Engineer: A methionine on a target helix, lying beside a strand rich in hydrophobic residues and flanked by arginines, marks this site on 3-dehydroquinate dehydratase from Pseudoxanthomonas. The binder is an 85-residue minibinder.

Target sequence: MSILILRGPHAALTDTPFLDRPLRERASAAGQSLHCRAFASVLDLVAGLRRARRERADLLLLDVGELAIHDASQTHAVRDALDGLPSPYIEVHDDAAHALEPRVQPQHAPLVTVILRDDLPRAYAMALDIALRRLRPSAAAETVHA

Starting binder sequence: GIYIPTKKELKKIAKLHKKLDKVVKKKLGKKAKAVLTKLGEASGSYGFLLEVKFKEGKKDRFITFYFNRRYAPEIFSLFIEFFEA

Analyst: That methionine is Met126. The binder's third strand pairs with the target strand at Thr113 and Ile115, while its second helix lies along the target helix carrying Met126. All structures and outcomes here are computed predictions, with nothing measured in a lab.

Engineer: Phe82, in the binder's second helix, rests against target Met126 and Asp129. Could F82V cost the binder some of its grip?

Analyst: No, the predicted grip tightens. Val82 keeps both partners and adds target Ile130, and binder Ile63, Phe79 and Phe83 gain hydrophobic contacts. A smaller side chain may let the helix settle closer. This mutant becomes the parent sequence.

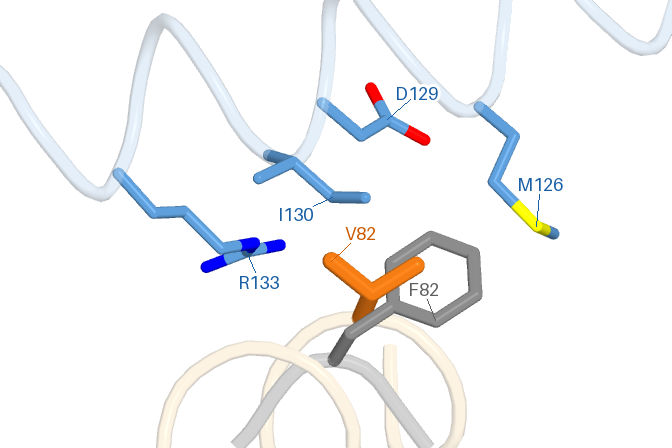
F82V beside target Met126, Asp129, Ile130 and Arg133, with the old side chain gray, the new one orange and target residues blue. Dashes in these pictures mark polar contacts in a single prediction; the text counts only contacts that most of the models share.

Engineer: Glu56, on the binder's second strand, forms a salt bridge with target Arg122. What consequence does E56D have?

Analyst: Essentially none for predicted binding. Asp56 keeps the bridge, so the shorter acid apparently reaches well enough. The parent sequence stays.

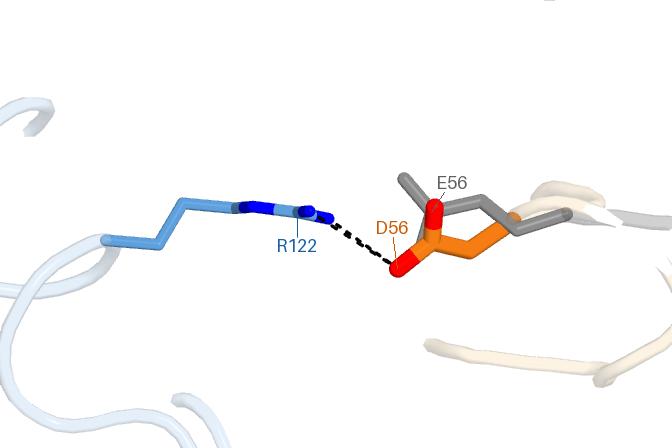
E56D with target Arg122.

Engineer: Ile63, on the binder's third strand, touches target Leu116 and Met126. Is I63K expected to increase affinity?

Analyst: No, a decrease is expected. Lys63 still meets Leu116 but loses Met126, and binder Arg61 loses a salt bridge to target Asp119. A charge probably suits this hydrophobic patch poorly.

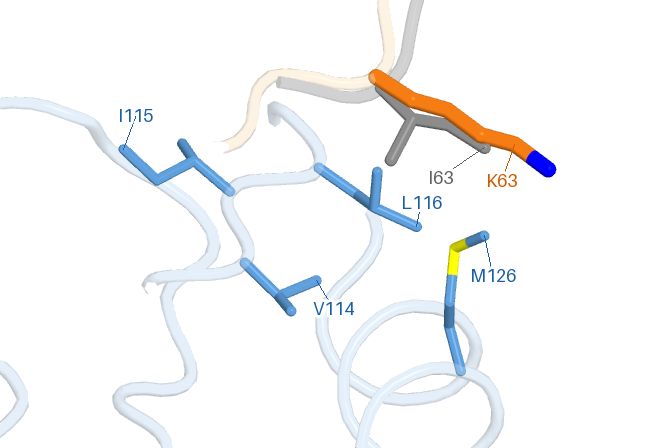
I63K among target Val114, Ile115, Leu116 and Met126.

Engineer: Tighter or looser binding after I63R, at that same spot against target Leu116 and Met126?

Analyst: Looser, in the prediction. The Met126 contact and binder Arg61's bridge go again, and Arg63 sits near the like charge of target Arg122. Both mutants suggest a need for a nonpolar side chain, and Ile63 stays.

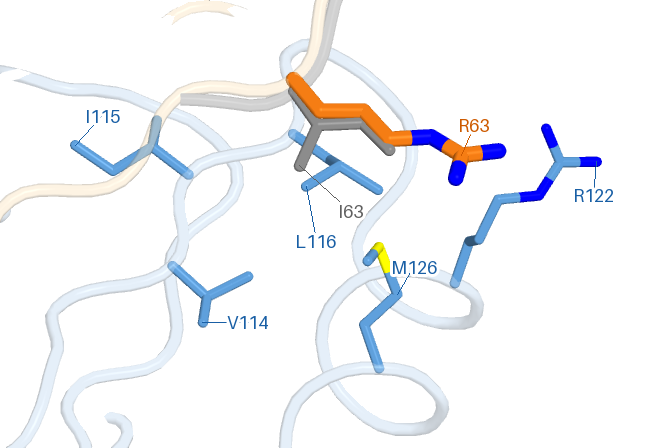
I63R with target Leu116, Arg122 and Met126.

Engineer: Leu78, in the binder's second helix, lies against target Arg133 and Arg134. Does L78D give the target a stronger partner than the parent sequence?

Analyst: No, a weaker one is predicted, although Asp78 forms salt bridges with both arginines and touches target Ile130. Those bridges may not repay the cost of stripping water from the acid and losing leucine's nonpolar surface. Leu78 stays.

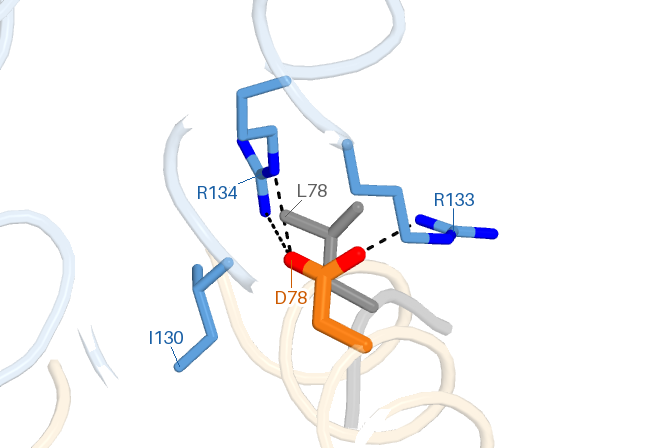
L78D with target Ile130, Arg133 and Arg134.

Engineer: Lys53, on the binder's second strand, has no lasting contact with the target. Could K53V loosen the grip?

Analyst: No, the modelled grip stays about as before. Valine does not engage the target either, which likely explains it. The mutation is not kept.

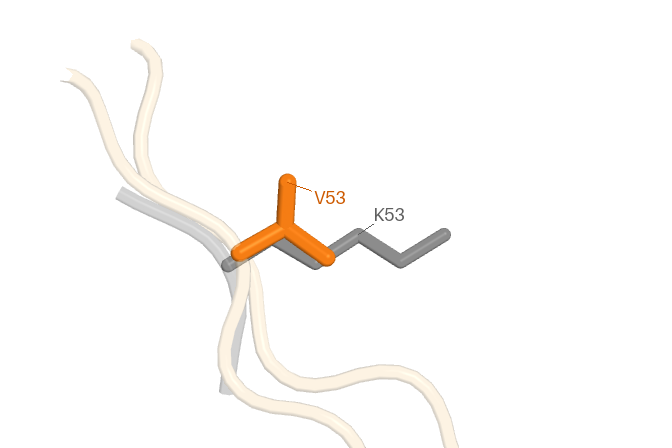
K53V, with no target residue near enough to draw.

Engineer: Asn68, on the binder's third strand, touches target Ala109. What does N68I do to binding?

Analyst: Predicted binding is about unchanged. Ile68 keeps Ala109 and adds target Glu101, but binder Tyr71 loses target Pro110 and Leu111. Gains and losses may cancel, and Asn68 remains.

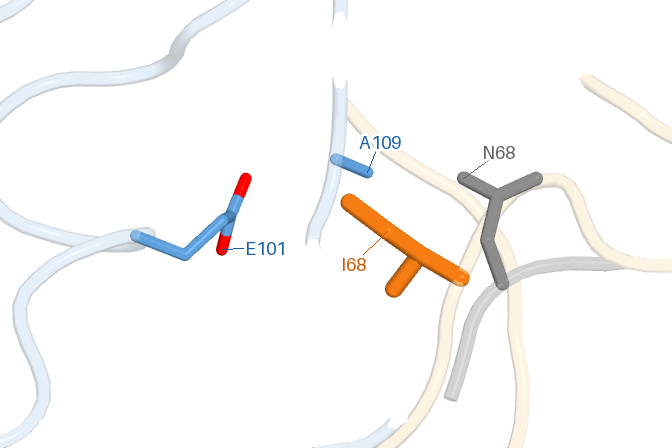
N68I with target Glu101 and Ala109.

Engineer: Phe65, on the same binder strand, sits against target Val112, Val114 and Met126. Should F65R raise affinity?

Analyst: No, a large decrease is expected. The mutant cannot be placed reliably on the target, so its contacts are unknown. Presumably this hydrophobic surface cannot accommodate a charge in place of the ring. Phe65 stays.

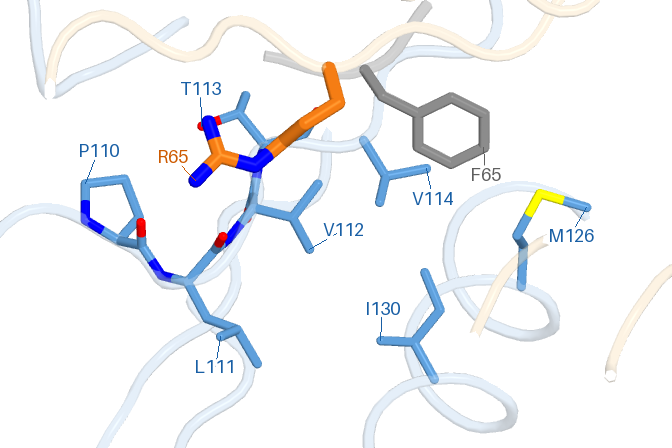
F65R laid onto the parent sequence's pose, near target Val112, Val114, Met126 and Ile130.

Engineer: Phe79, in the binder's second helix, contacts target Val112 and Ile130. Tighter or looser after F79I?

Analyst: Tighter, as modelled. Ile79 only grazes Ile130, while binder Leu78 now reaches that residue. Its own contacts do not explain the gain, though less bulk may help the helix seat. The parent sequence becomes F82V/F79I.

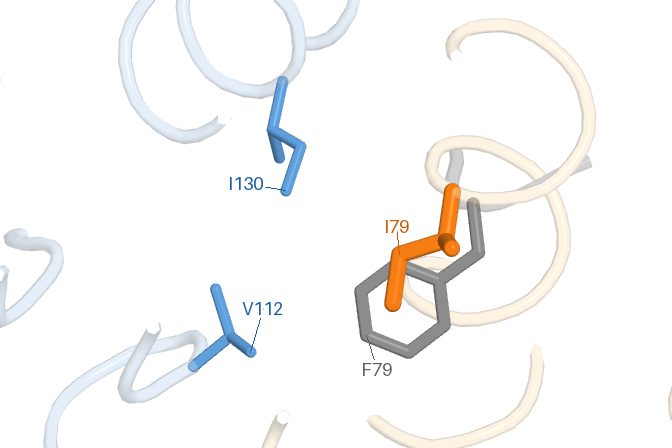
F79I with target Val112 and Ile130.

Engineer: Binder Phe65 now touches target Ile130 as well as Val112, Val114 and Met126. Does F65D make a stronger partner?

Analyst: No, a far weaker one is predicted. The binder shifts, Asp65 retains only Val112, and binder Phe67 loses that valine. A new salt bridge from binder Arg69 to target Glu101 does not make up for it. Either charge fares badly here, suggesting that nonpolar coverage matters, and Phe65 is retained.

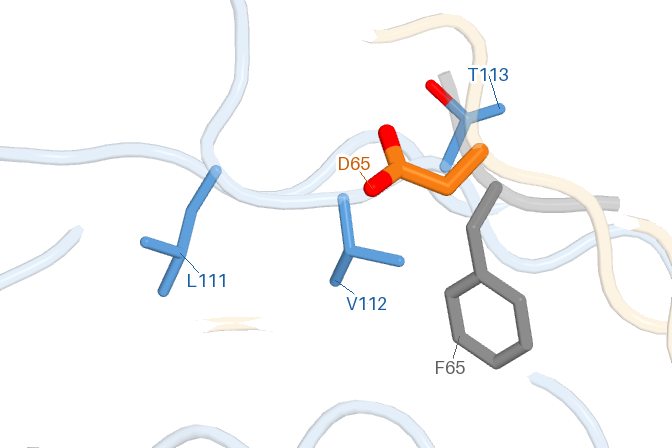
F65D, with the old binder laid onto the new pose, near target Leu111, Val112 and Thr113.

Engineer: Phe67, on the binder's third strand, leans on target Val112. Could F67L cost some grip?

Analyst: No, the computed grip tightens. Leu67 keeps Val112, and binder Tyr46 and Asn68 now meet target Pro110. The smaller hydrophobic side chain may ease the approach to that target loop. F67L joins the parent sequence.

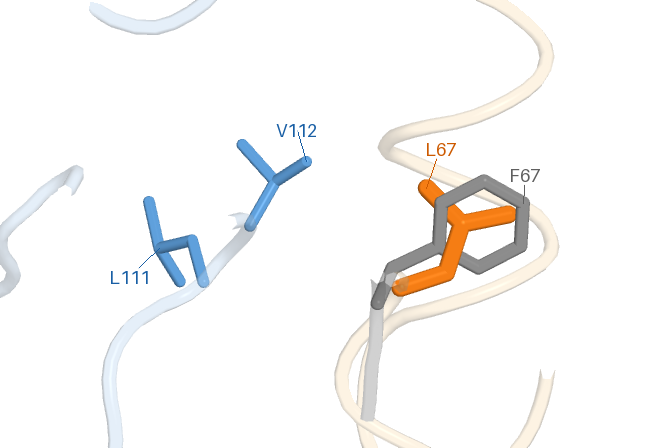
F67L with target Leu111 and Val112.

Engineer: Phe62, also on that binder strand, only brushes target Ile115, Leu116 and Arg117. What follows from F62E?

Analyst: No real change in predicted binding. Glu62 brushes the same residues without forming a salt bridge to Arg117, so the position seems peripheral. The mutation is set aside.

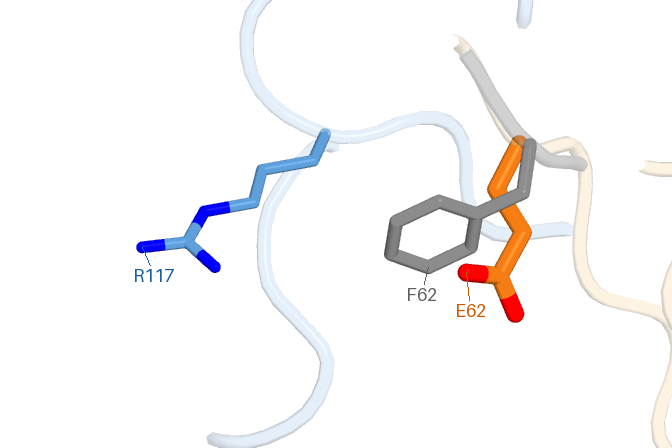
F62E with target Arg117.

Engineer: Phe54, on the binder's second strand, makes glancing contact with target Arg122. Is F54L expected to increase affinity?

Analyst: No, little or no change is expected. Leu54 has no persistent target contact, suggesting the ring's light touch contributes little. The parent sequence stands.

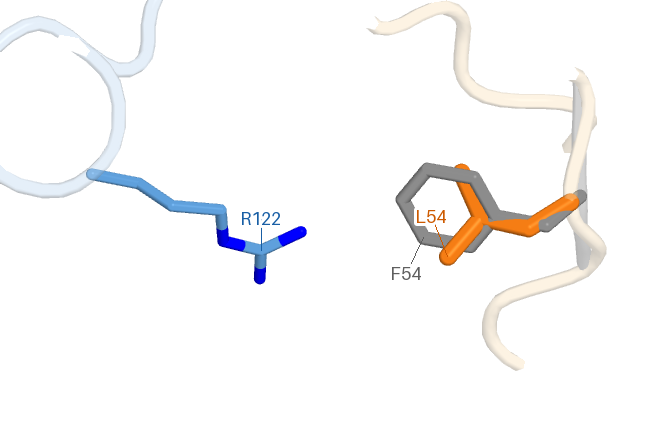
F54L with target Arg122.

Engineer: Ser45, in a binder loop, hydrogen-bonds to target Glu101 through its backbone and side chain. Tighter or looser after S45R?

Analyst: Neither, really, in the prediction. Arg45 instead hydrogen-bonds to target Gln107 and lies against Ala109, plausibly an even trade. Ser45 stays.

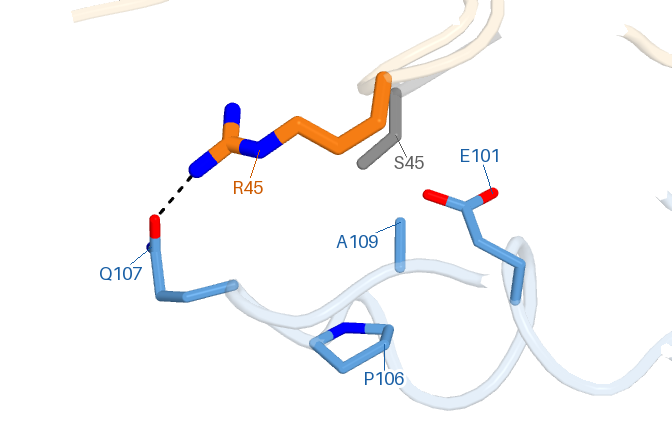
S45R with target Glu101, Pro106, Gln107 and Ala109.

Engineer: Thr64, on the binder's third strand, shares a backbone hydrogen bond with target Ile115. Does T64I give the target a stronger partner?

Analyst: No, a roughly equivalent one is predicted. Ile64 keeps the bond and adds side-chain contact with Ile115. The backbone pairing seems to be what counts, and Thr64 remains.

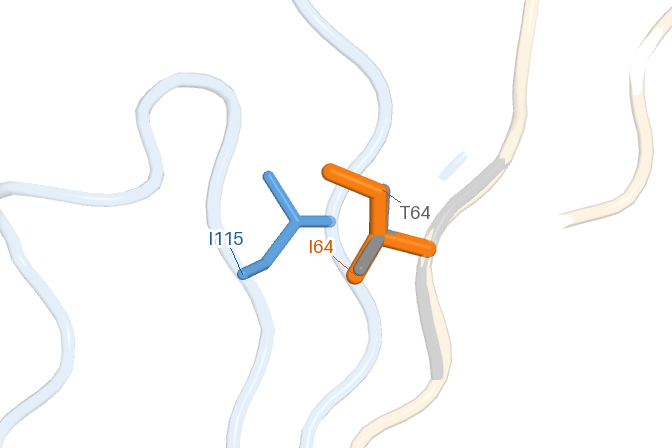
T64I with target Ile115.

Engineer: Ser43, in a binder loop, scarcely reaches target Glu101. Could S43A weaken the grip?

Analyst: No, the predicted grip is much as before. Ala43 is just as marginal, so the hydroxyl probably adds little. The mutation is not carried forward.

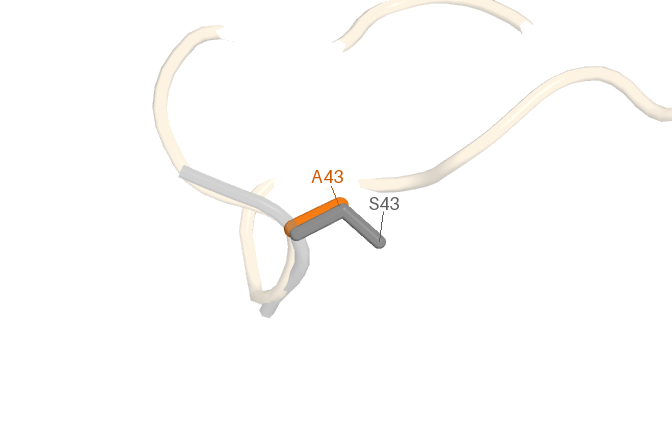
S43A, with no target residue close enough to show.

Engineer: Tyr66, on the binder's third strand, pairs backbones with target Thr113 and rests on Ile115. What consequence does Y66L have?

Analyst: Practically none for computed binding. Leu66 keeps the backbone bond and rests on Thr113 instead, so the preserved pairing may again matter most. Tyr66 stays.

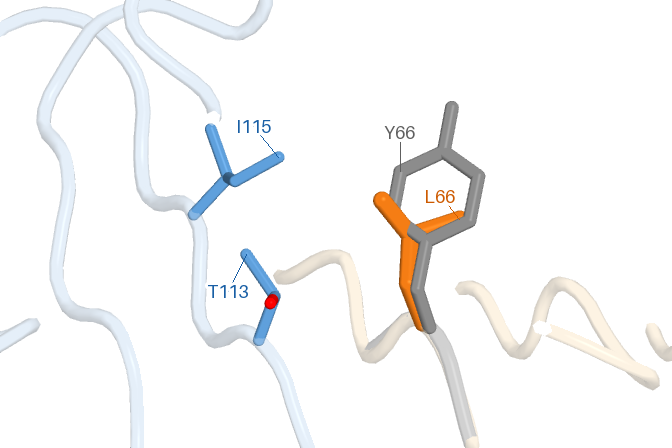
Y66L with target Thr113 and Ile115.

Engineer: Which sequence ranks best overall?

Analyst: F67L/F79I/V82 is the set of side chains that distinguishes it, from the mutations F82V/F79I/F67L. It is predicted to bind far better than the start, with a confidently modelled interface.

Its sequence: GIYIPTKKELKKIAKLHKKLDKVVKKKLGKKAKAVLTKLGEASGSYGFLLEVKFKEGKKDRFITFYLNRRYAPEIFSLIIEVFEA

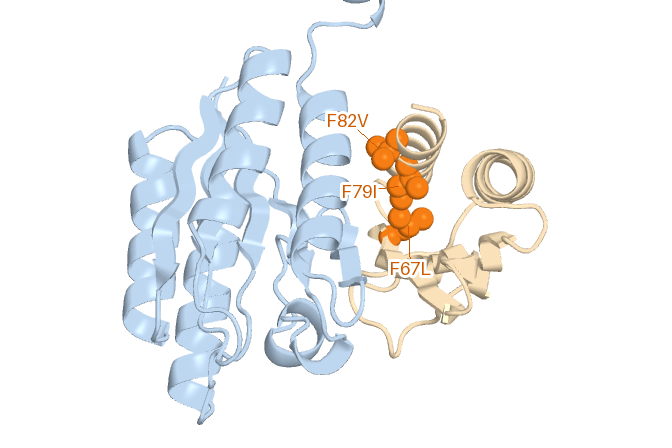
The whole final complex, with the target pale blue, the binder pale orange and side chains that differ from the start as orange spheres.

Engineer: What does this target want from a binder?

Analyst: The predictions favor a binder strand whose backbone at positions 64, 66 and 68 pairs with target Ile115, Thr113 and Leu111, with some freedom in those side chains. The alternating binder positions do best nonpolar: Ile63 against target Leu116 and Met126, Leu67 against Val112, and above all Phe65 across Val112, Val114, Met126 and Ile130.

On the binder helix, they favor aliphatic Leu78, Ile79 and Val82 around target Ile130. At the rim, binder Glu56, Glu74 and Glu81 form salt bridges with target arginines, though no mutant removes those charges to test their worth. The predictions argue against positive charge at binder position 63, either charge at 65 and aspartate at 78. At 67, 79 and 82, they prefer a smaller hydrophobic side chain to phenylalanine.